Substitutions in a minibinder against a Paenisporosarcina methyltransferase

The target is methylated-DNA--protein-cysteine methyltransferase from Paenisporosarcina, possibly a single domain of it. The binder is a 71-residue protein with two helices. All structures and outcomes here come from a model's predictions, not from experiments.

Target sequence: MFTGYVESPIGFIEVKATQSSLLSVLFVEEQQHSNENDIVKHFKQEIDAYFKGQLTYFTFPQLSGTPFQLQVWNELTHIPFGETSTYSEIAQVIERDKAVRAVGTAIGKNKLALVIPCHRVIGKNGTLTGFAWETWRKDWLLAHEKNHSQL

Starting binder: SAVRRSIGIKSKRLRRHLLDMGVLERKLEEEPEYYELYMRQYLRARDIVIDIMAQLAKLAEELAEEEAAAQ

The two are predicted to dock like this:
């Protein structure tokens, strides 16, 4: 288990990895002792670049979960930087249009903040409910991405 | 239909990815270190095209089934 920390405008971010794969990216209240490998170092550099507005796509991670979770999380990576989608649009695109609630549950179980961009999924009429790390962080991230969009 | 709506959603995303690739292309002319970011954007756009092509094949099947049922 390898761990590193990034200080961001919206709090400390903990990055954890095994020897071979990224395990979690989480917002945390404080930094702890670091023990980094190349994977942790790589994603820390990408997170720094993201907050500087210099990175719009993270290295695609190895994902672990149920087949349905993998389908949902992979589809989130198709939402462009600076854009949003709705829970029902995600359900439609993965051909599970009757499973909007299950899509929301899968999105809420994302362990890879930023890298799997669950903050880009919003409710009908633009509501910002349903973010695992507080809605004020979701609002900040969306504004950040809008401000750094090249359109 | 649900298939047509899915194609519409994917097409909007593809258009945005292509626009972003144009921006990165201009940055590549000055700063070759942007090549990896350009390739990530390209691969994401390619995945979306593949998805759209699969949905178009599904739409063609639906139209053929509707035509057969009308006979």
């Amino acid at each position: 288990m390898f761990t590193g920390y990034v200080e961001s405008p919206i709090g400390f971010i903990e990055v954890k990895a095994t020897q071979s794969s990224l395990l979690s990216v989480l917002f945390v209240e404080e930094q702890q002792h670091s023990n980094e490998n190349d994977i942790v170092k790589h994603f820390k550099q990408e997170i720094d670049a993201y907050f500087k507005g210099q990175l719009t796509y993270f290295t695609f991670p190895q994902l672990s979960g149920t087949p349905f979770q993998l389908q949902v999380w992979n589809e989130l990576t198709h939402i462009p930087f600076g854009e949003t989608s709705t829970y029902s649009e995600i359900a439609q695109v993965i051909e599970r249009d009757k499973a909007v609630r299950a899509v929301g549950t899968a999105i809420g179980k994302n362990k890879l903040a930023l890298v799997i961009p669950c903050h880009r999924v919003i409710g009908k009429n633009g509501t910002l409910t349903g973010f695992a790390w507080e809605t004020w962080r979701k609002d900040w991230l969306l504004a950040h991405e809008k401000n750094h969009s090249q359109l | 239909s649900a298939v047509r709506r899915s194609i519409g959603i994917k097409s909007k995303r593809l258009r945005r990815h292509l626009l972003d690739m144009g921006v990165l292309e201009r940055k590549l002319e000055e700063e070759p270190e942007y090549y990896e970011l350009y390739m990530r954007q390209y691969l994401r756009a390619r995945d979306i095209v593949i998805d759209i092509m699969a949905q178009l094949a599904k739409l063609a099947e639906e139209l053929a089934e509707e035509e057969a049922a009308a006979q």

The site spans helices and loops of the target. It offers acidic side chains (E46, E75, E83, E89, E95), rings (Y57, H78, P80) and aliphatic groups (V93, L151). Every substitution is made in the binder, on the best design so far, which is initially the starting sequence.

1. What does Q41→F, in helix 2, do to binding? Prediction: It is predicted to impair binding and is dropped. Binder Q41 rests against target Y57, but with phenylalanine the model cannot place the binder reliably. An aromatic ring might seem a natural partner for tyrosine, yet it may be too bulky here, and it lacks glutamine's hydrogen-bonding amide.

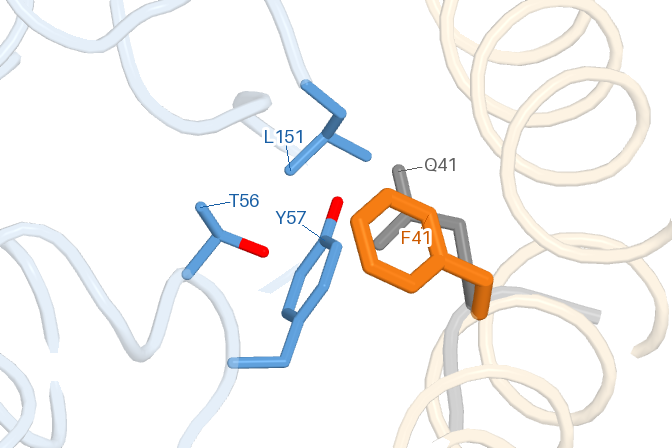
Binder Q41→F near target T56, Y57 and L151, with the old side chain in gray, the new one in orange and target residues in blue. In every panel, a dashed line is a polar contact in that particular model; only those that persist from model to model count as bonds in the text.

2. How does the binder fare with K58→Q in helix 2? Prediction: The substitution is predicted to be harmless, but brings no gain and is not kept. Binder K58 forms a salt bridge with target E95, which the neutral glutamine only grazes. That charge pair therefore seems dispensable.

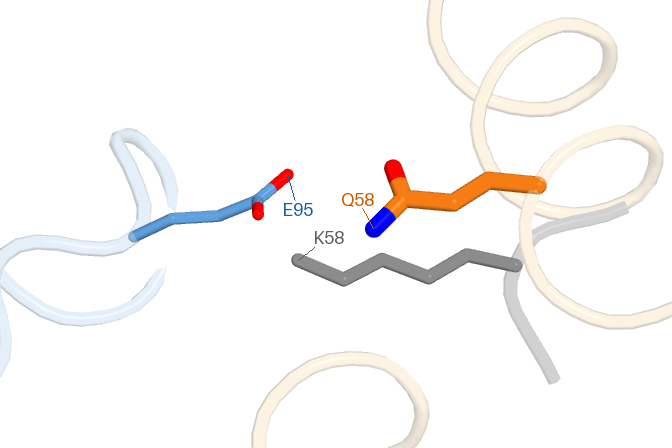
Binder K58→Q beside target E95.

3. What follows from I9→V/K58→Y, one in each helix? Prediction: The pair is predicted to weaken binding and is discarded. Binder I9 lies against target E89 and V93, and binder K58 pairs with target E95, whereas the new design has no dependable placement. Since design 2 tolerates losing the salt bridge, the shorter valine or the bulky tyrosine may be responsible, but neither is tested alone.

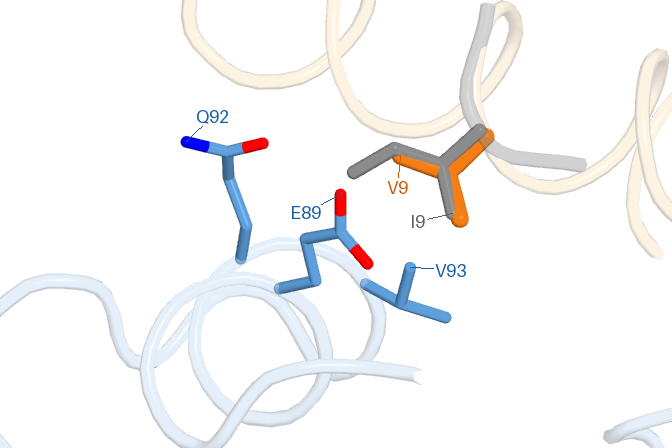
Binder I9→V near target E89, Q92 and V93.

4. What is the effect of R40→K/Q55→H, both in helix 2? Prediction: Binding is predicted to stay about the same, so neither is retained. Like arginine, binder K40 forms a salt bridge with target E46 and touches Y57 and F58, though it loses the hydrogen bonds to target T59 and the Y57 backbone. Binder H55 preserves the hydrogen bond to target E95. Keeping the charge and the polar contact may be enough.

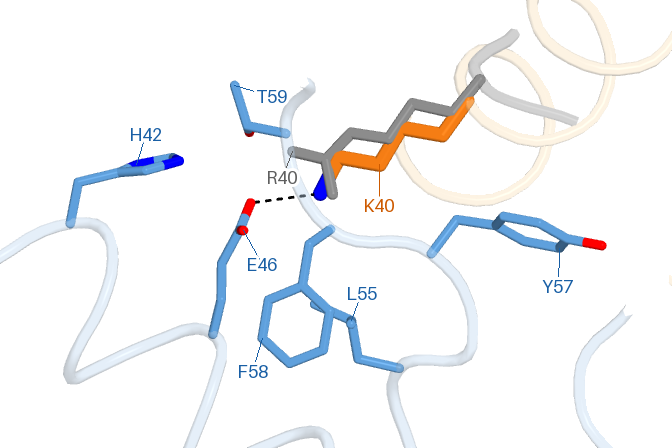
Binder R40→K among target E46, Y57, F58 and T59.

5. How do the helix 2 neighbors R40→W/Q41→N affect binding? Prediction: They are predicted to be very harmful and are dropped. The original residues contact target E46 and the Y57–T59 loop, and without them the model finds no convincing complex. Tryptophan cannot form the salt bridge that lysine keeps, and asparagine has less reach than glutamine. Either change could contribute.

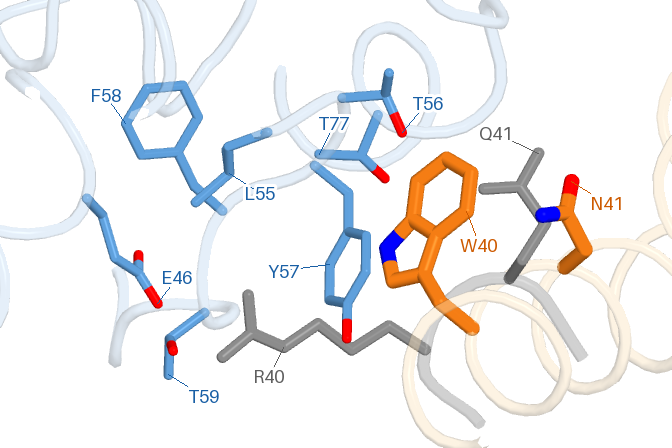
Binder R40→W/Q41→N near target E46, Y57, F58 and T59.

6. What happens with Y34→F/E62→K, in the connecting loop and helix 2? Prediction: This design is predicted to improve binding and becomes the best design so far, so both substitutions carry forward. Neither position touches the target consistently before or after, and binder R16 and L19 lose contact with target L151. The contacts do not explain the gain. Replacing an acid with a base might suit this acidic site, but the two effects cannot be separated.

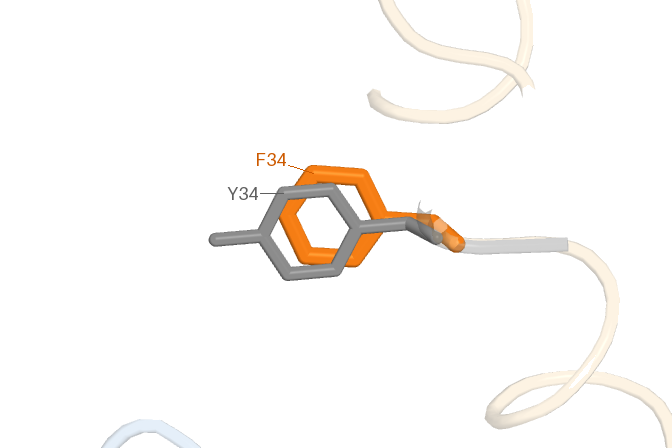
Binder Y34→F, with no target residue near enough to draw.

7. What does R44→Q do in helix 2? Prediction: It is predicted to weaken binding, and arginine stays. Binder R44 lies along target Y57 and T77, while glutamine touches Y57 and H78. Arginine's length and flat, charged tip probably suit the space beside the tyrosine better than a shorter, neutral amide does.

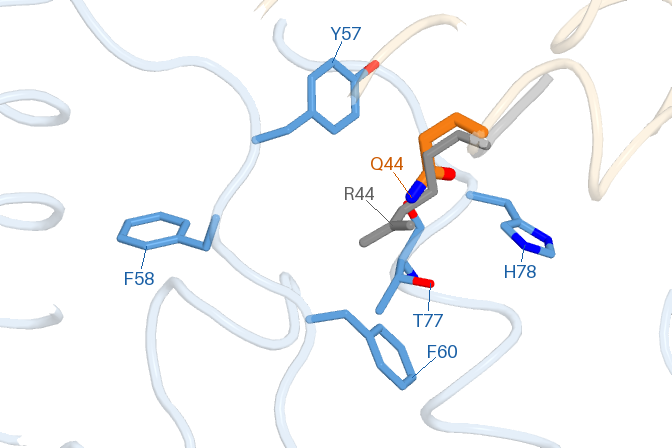
Binder R44→Q near target Y57, T77 and H78.

8. How does A2→R, at the start of helix 1, fare? Prediction: No real change in binding is predicted, and it is not adopted. Alanine hardly reaches target D97, whereas arginine leans against it and forms a salt bridge. A charge pair at the end of a helix may be too mobile and exposed to water to add much.

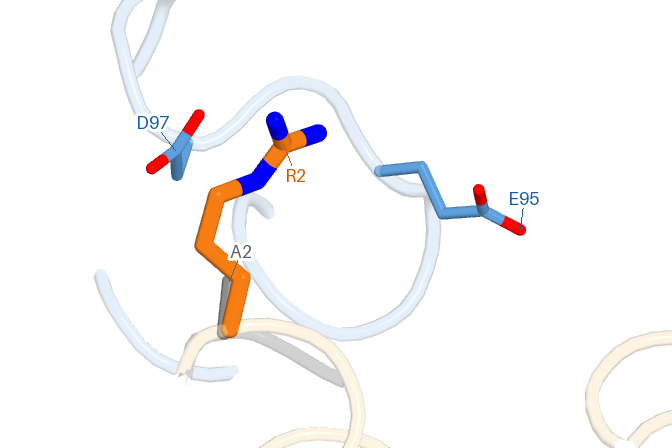
Binder A2→R near target E95 and D97.

9. What comes of H17→N/R44→K, one in each helix? Prediction: The combination is predicted to impair binding severely and is set aside. Binder H17 sits against target Y57 and P80, hydrogen-bonding to Y57 and the H78 backbone, while binder R44 touches target Y57 and T77. With both replaced, the binder's position becomes uncertain. Asparagine lacks histidine's ring and lysine lacks arginine's flat tip, so either could loosen the fit around the tyrosine.

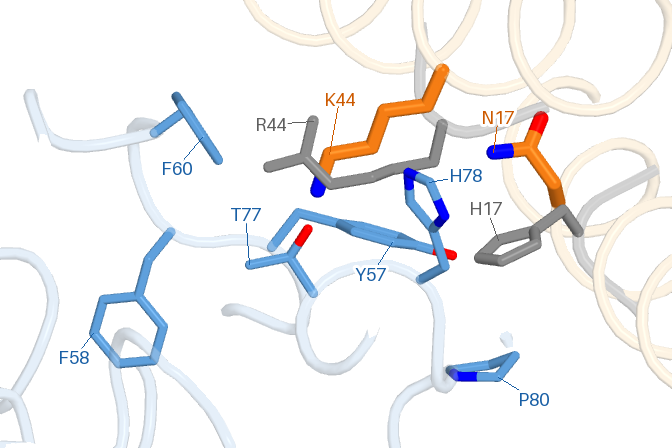
Binder H17→N/R44→K around target Y57, T77, H78 and P80.

10. What is the effect of S6→Y in helix 1? Prediction: It is predicted to be neither helpful nor harmful, so serine remains. Serine only brushes target Q92 and V93, while tyrosine settles against V93, and binder K10 gains a salt bridge to target E75. The ring may be too exposed here to bury much useful surface.

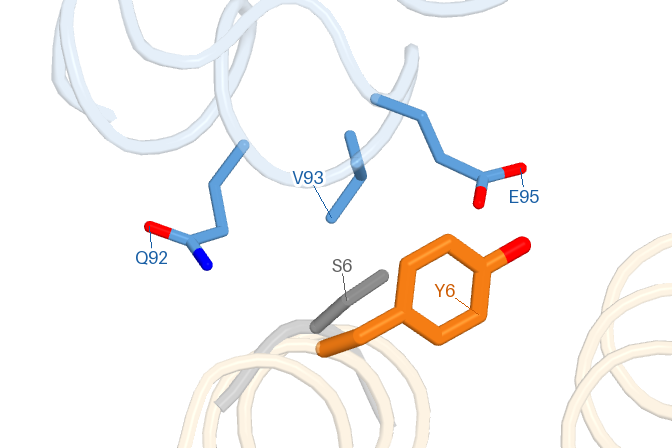
Binder S6→Y near target Q92, V93 and E95.

11. How does the binder respond to H17→N/D47→S, in helices 1 and 2? Prediction: These substitutions are predicted to weaken binding greatly and are not kept. Binder H17 engages target Y57, H78 and P80, and binder D47 also touches target H78. The altered binder cannot be positioned with confidence. Sharing H17→N with design 9 points toward the histidine, although a second substitution accompanies it each time.

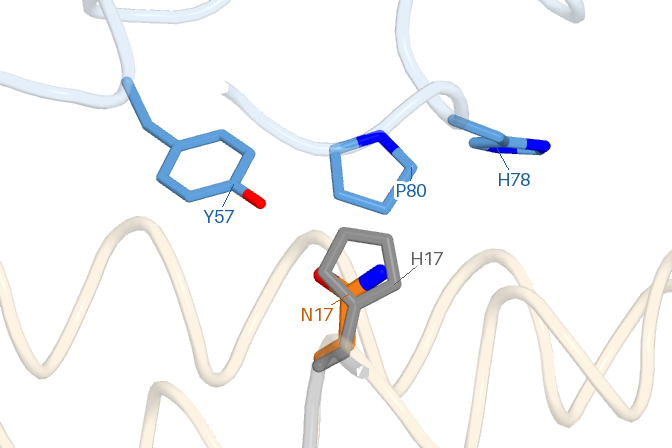
Binder H17→N near target Y57, H78 and P80.

12. What does R13→W, in the middle of helix 1, do? Prediction: It is predicted to strengthen binding and joins the best design so far. Arginine forms a salt bridge with target E75, hydrogen-bonds to S85 and touches P80. Tryptophan instead spreads over target H78, I79, P80, I90 and V93, while binder K10 takes over the pairing with E75. Covering this largely nonpolar patch with a broad ring probably outweighs arginine's polar contacts.

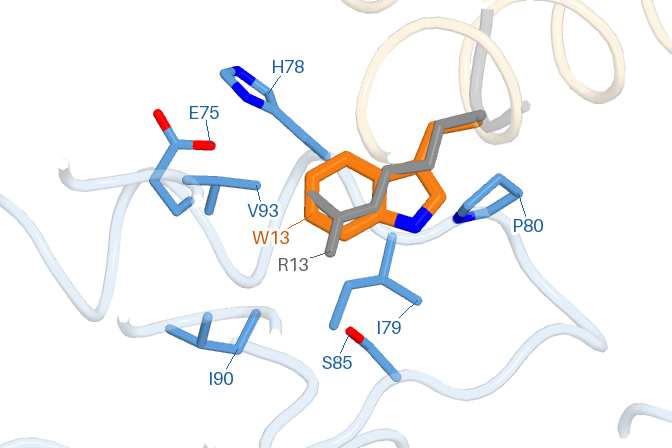
Binder R13→W among target E75, H78, I79, P80, I90 and V93.

13. What happens with H17→E in helix 1? Prediction: A large loss of binding is predicted, and histidine stays. At this stage binder H17 hydrogen-bonds to the target H78 backbone and rests on P80, whereas glutamate yields no trustworthy complex. This single substitution shows the position's sensitivity directly. Glutamate cannot donate that hydrogen bond, and like asparagine it has no ring to lay against the proline.

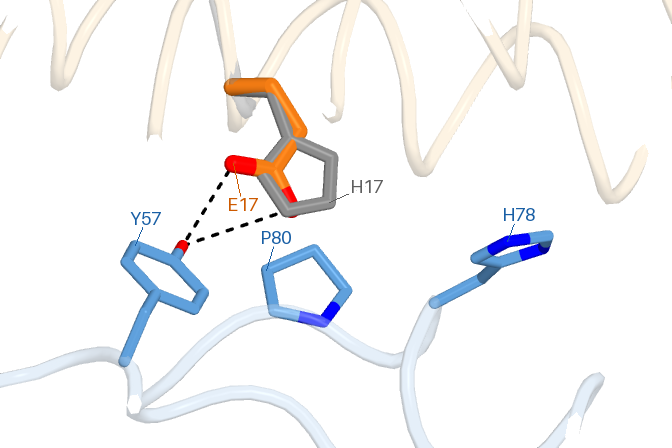
Binder H17→E near target Y57, H78 and P80.

14. How does Q41→L/Q55→N, both in helix 2, fare? Prediction: The design is predicted to impair binding sharply and is discarded. Binder Q41 only skims target T56 and Y57 at this stage, and leucine makes firmer contact with Y57. Meanwhile, the shorter N55 loses glutamine's hydrogen bond to target E95. These modest shifts do not fully explain the drop, and neither substitution can be singled out.

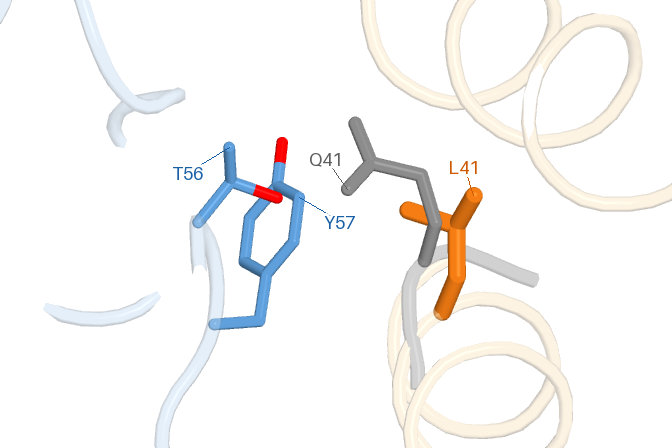
Binder Q41→L beside target T56 and Y57.

15. What follows from K12→R in helix 1? Prediction: It is predicted to leave binding essentially unchanged and is not carried forward. Lysine scarcely meets target E89, while arginine forms a salt bridge with it. As in design 8, an extra charge pair brings no evident benefit, perhaps because water competes for both partners.

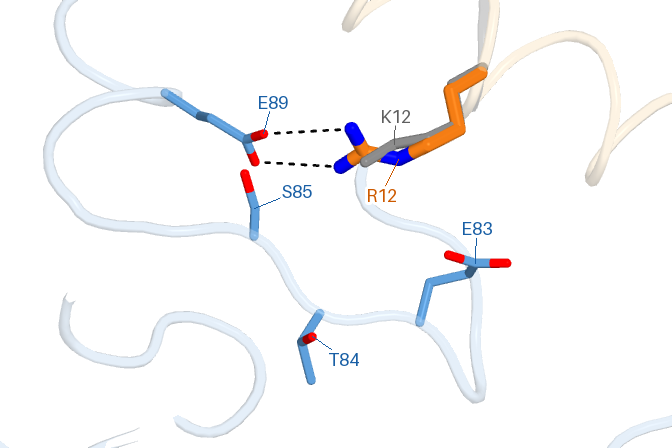
Binder K12→R near target E83, S85 and E89.

16. What is the effect of D20→F in helix 1? Prediction: It is predicted to improve binding greatly, giving a new best design so far. Aspartate makes only glancing contact with target L151, whereas phenylalanine nestles among target T56, Y57, F81 and L151. Binder R16 and L19 also come against L151, although binder W13 loses target I90 and V93. The likely reason for the gain is that a hydrophobic ring fills a pocket poorly suited to a small, charged side chain.

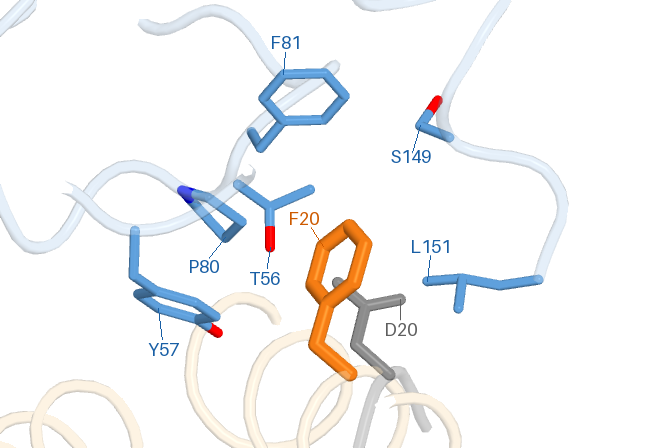
Binder D20→F among target T56, Y57, F81 and L151.

17. What do A2→G/A45→R, in helices 1 and 2, do together? Prediction: They are predicted to be strongly harmful and are dropped. The backbone of binder G2 hydrogen-bonds to target Q92, which alanine hardly touches. Binder R45 keeps alanine's contact with target Y57 and adds a hydrogen bond to T56. However, binder F20 and L24 lose contact with Y57, and binder Q41 loses a hydrogen bond to its backbone. Arginine may crowd this cluster, though glycine could also destabilize its helix.

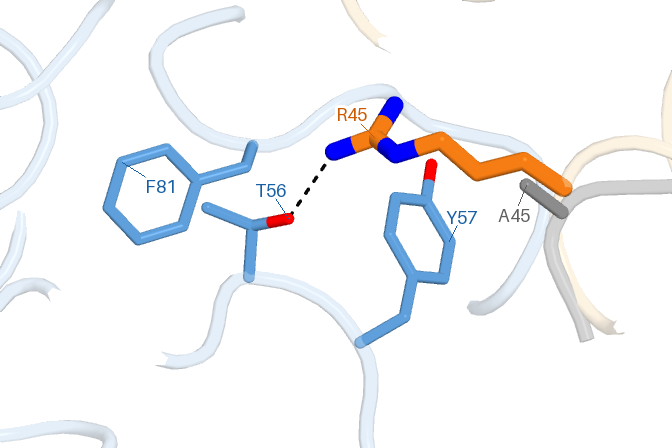
Binder A45→R near target T56, Y57 and F81.

18. How does Y38→W in helix 2 affect binding? Prediction: The substitution is predicted to be harmless, without a gain that would keep it. Tyrosine just reaches target Q54, and tryptophan lies more fully against it, while binder L37 loses contact with target A49. A larger ring seems to offer little against this polar side chain.

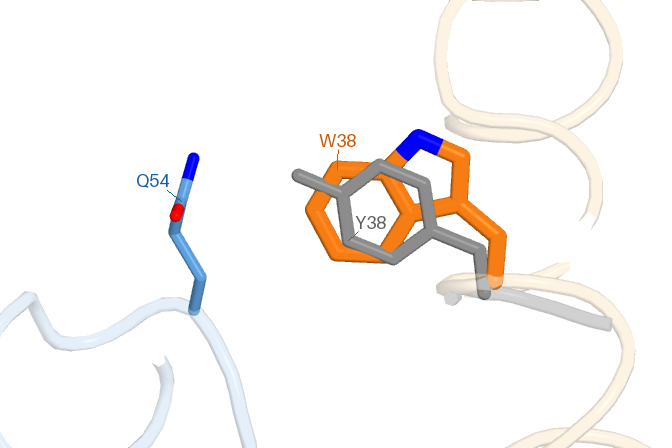
Binder Y38→W beside target Q54.

19. What happens with Y38→L at the same position? Prediction: Binding is predicted to remain much the same, and tyrosine stays. Leucine gives up the faint contact with target Q54 and makes no lasting replacement. Binder L37 loses target A49 and Q54, while binder R40 gains a hydrogen bond to target Q45. Tolerance of both larger and smaller residues suggests that position 38 contributes little.

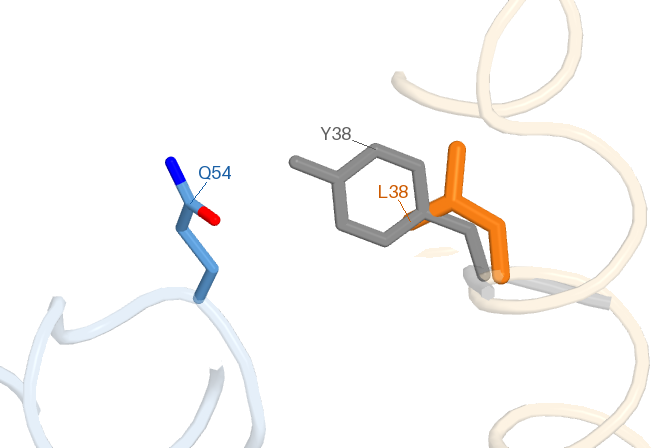
Binder Y38→L beside target Q54.

The best design overall is design 16, which carries R13→W/D20→F/Y34→F/E62→K. It is predicted to bind far better than the starting binder, and its interface is modelled with confidence.

Final binder: SAVRRSIGIKSKWLRRHLLFMGVLERKLEEEPEFYELYMRQYLRARDIVIDIMAQLAKLAEKLAEEEAAAQ

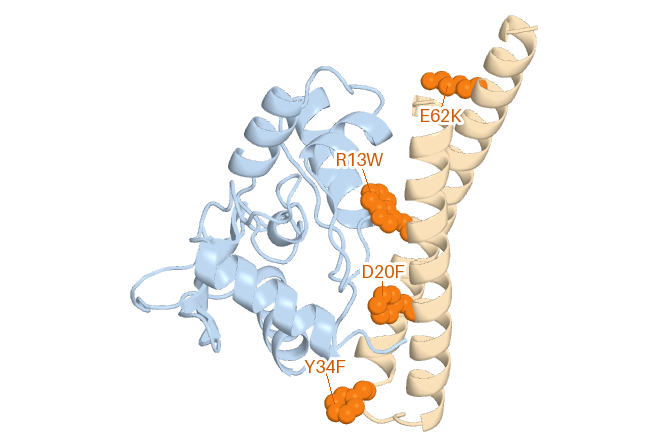
The whole final complex, with the target in pale blue, the binder in pale orange and the side chains that differ from the start as orange spheres.

For this target, the predictions favor a row of rings along binder helix 1. Position 13 suits tryptophan over target H78, I79 and P80. Position 17 suits histidine, which touches target Y57 and P80 and hydrogen-bonds to the H78 backbone. Position 20 suits phenylalanine among target T56, Y57, F81 and L151.

On helix 2, the predictions favor a close fit around target Y57, with glutamine at binder position 41 to hydrogen-bond to the loop backbone, arginine at 44 and probably a small residue at 45. Either arginine or lysine appears to serve at 40, opposite target E46. Binder K10 and K62 pair with target E75 and E95 in the final model, but new salt bridges from positions 2 and 12 bring no predicted gain, nor do larger rings at 6 and 38. The changes to avoid are replacing binder H17, swapping Q41 for a nonpolar residue, shortening R44 and, less certainly, adding bulk at 45.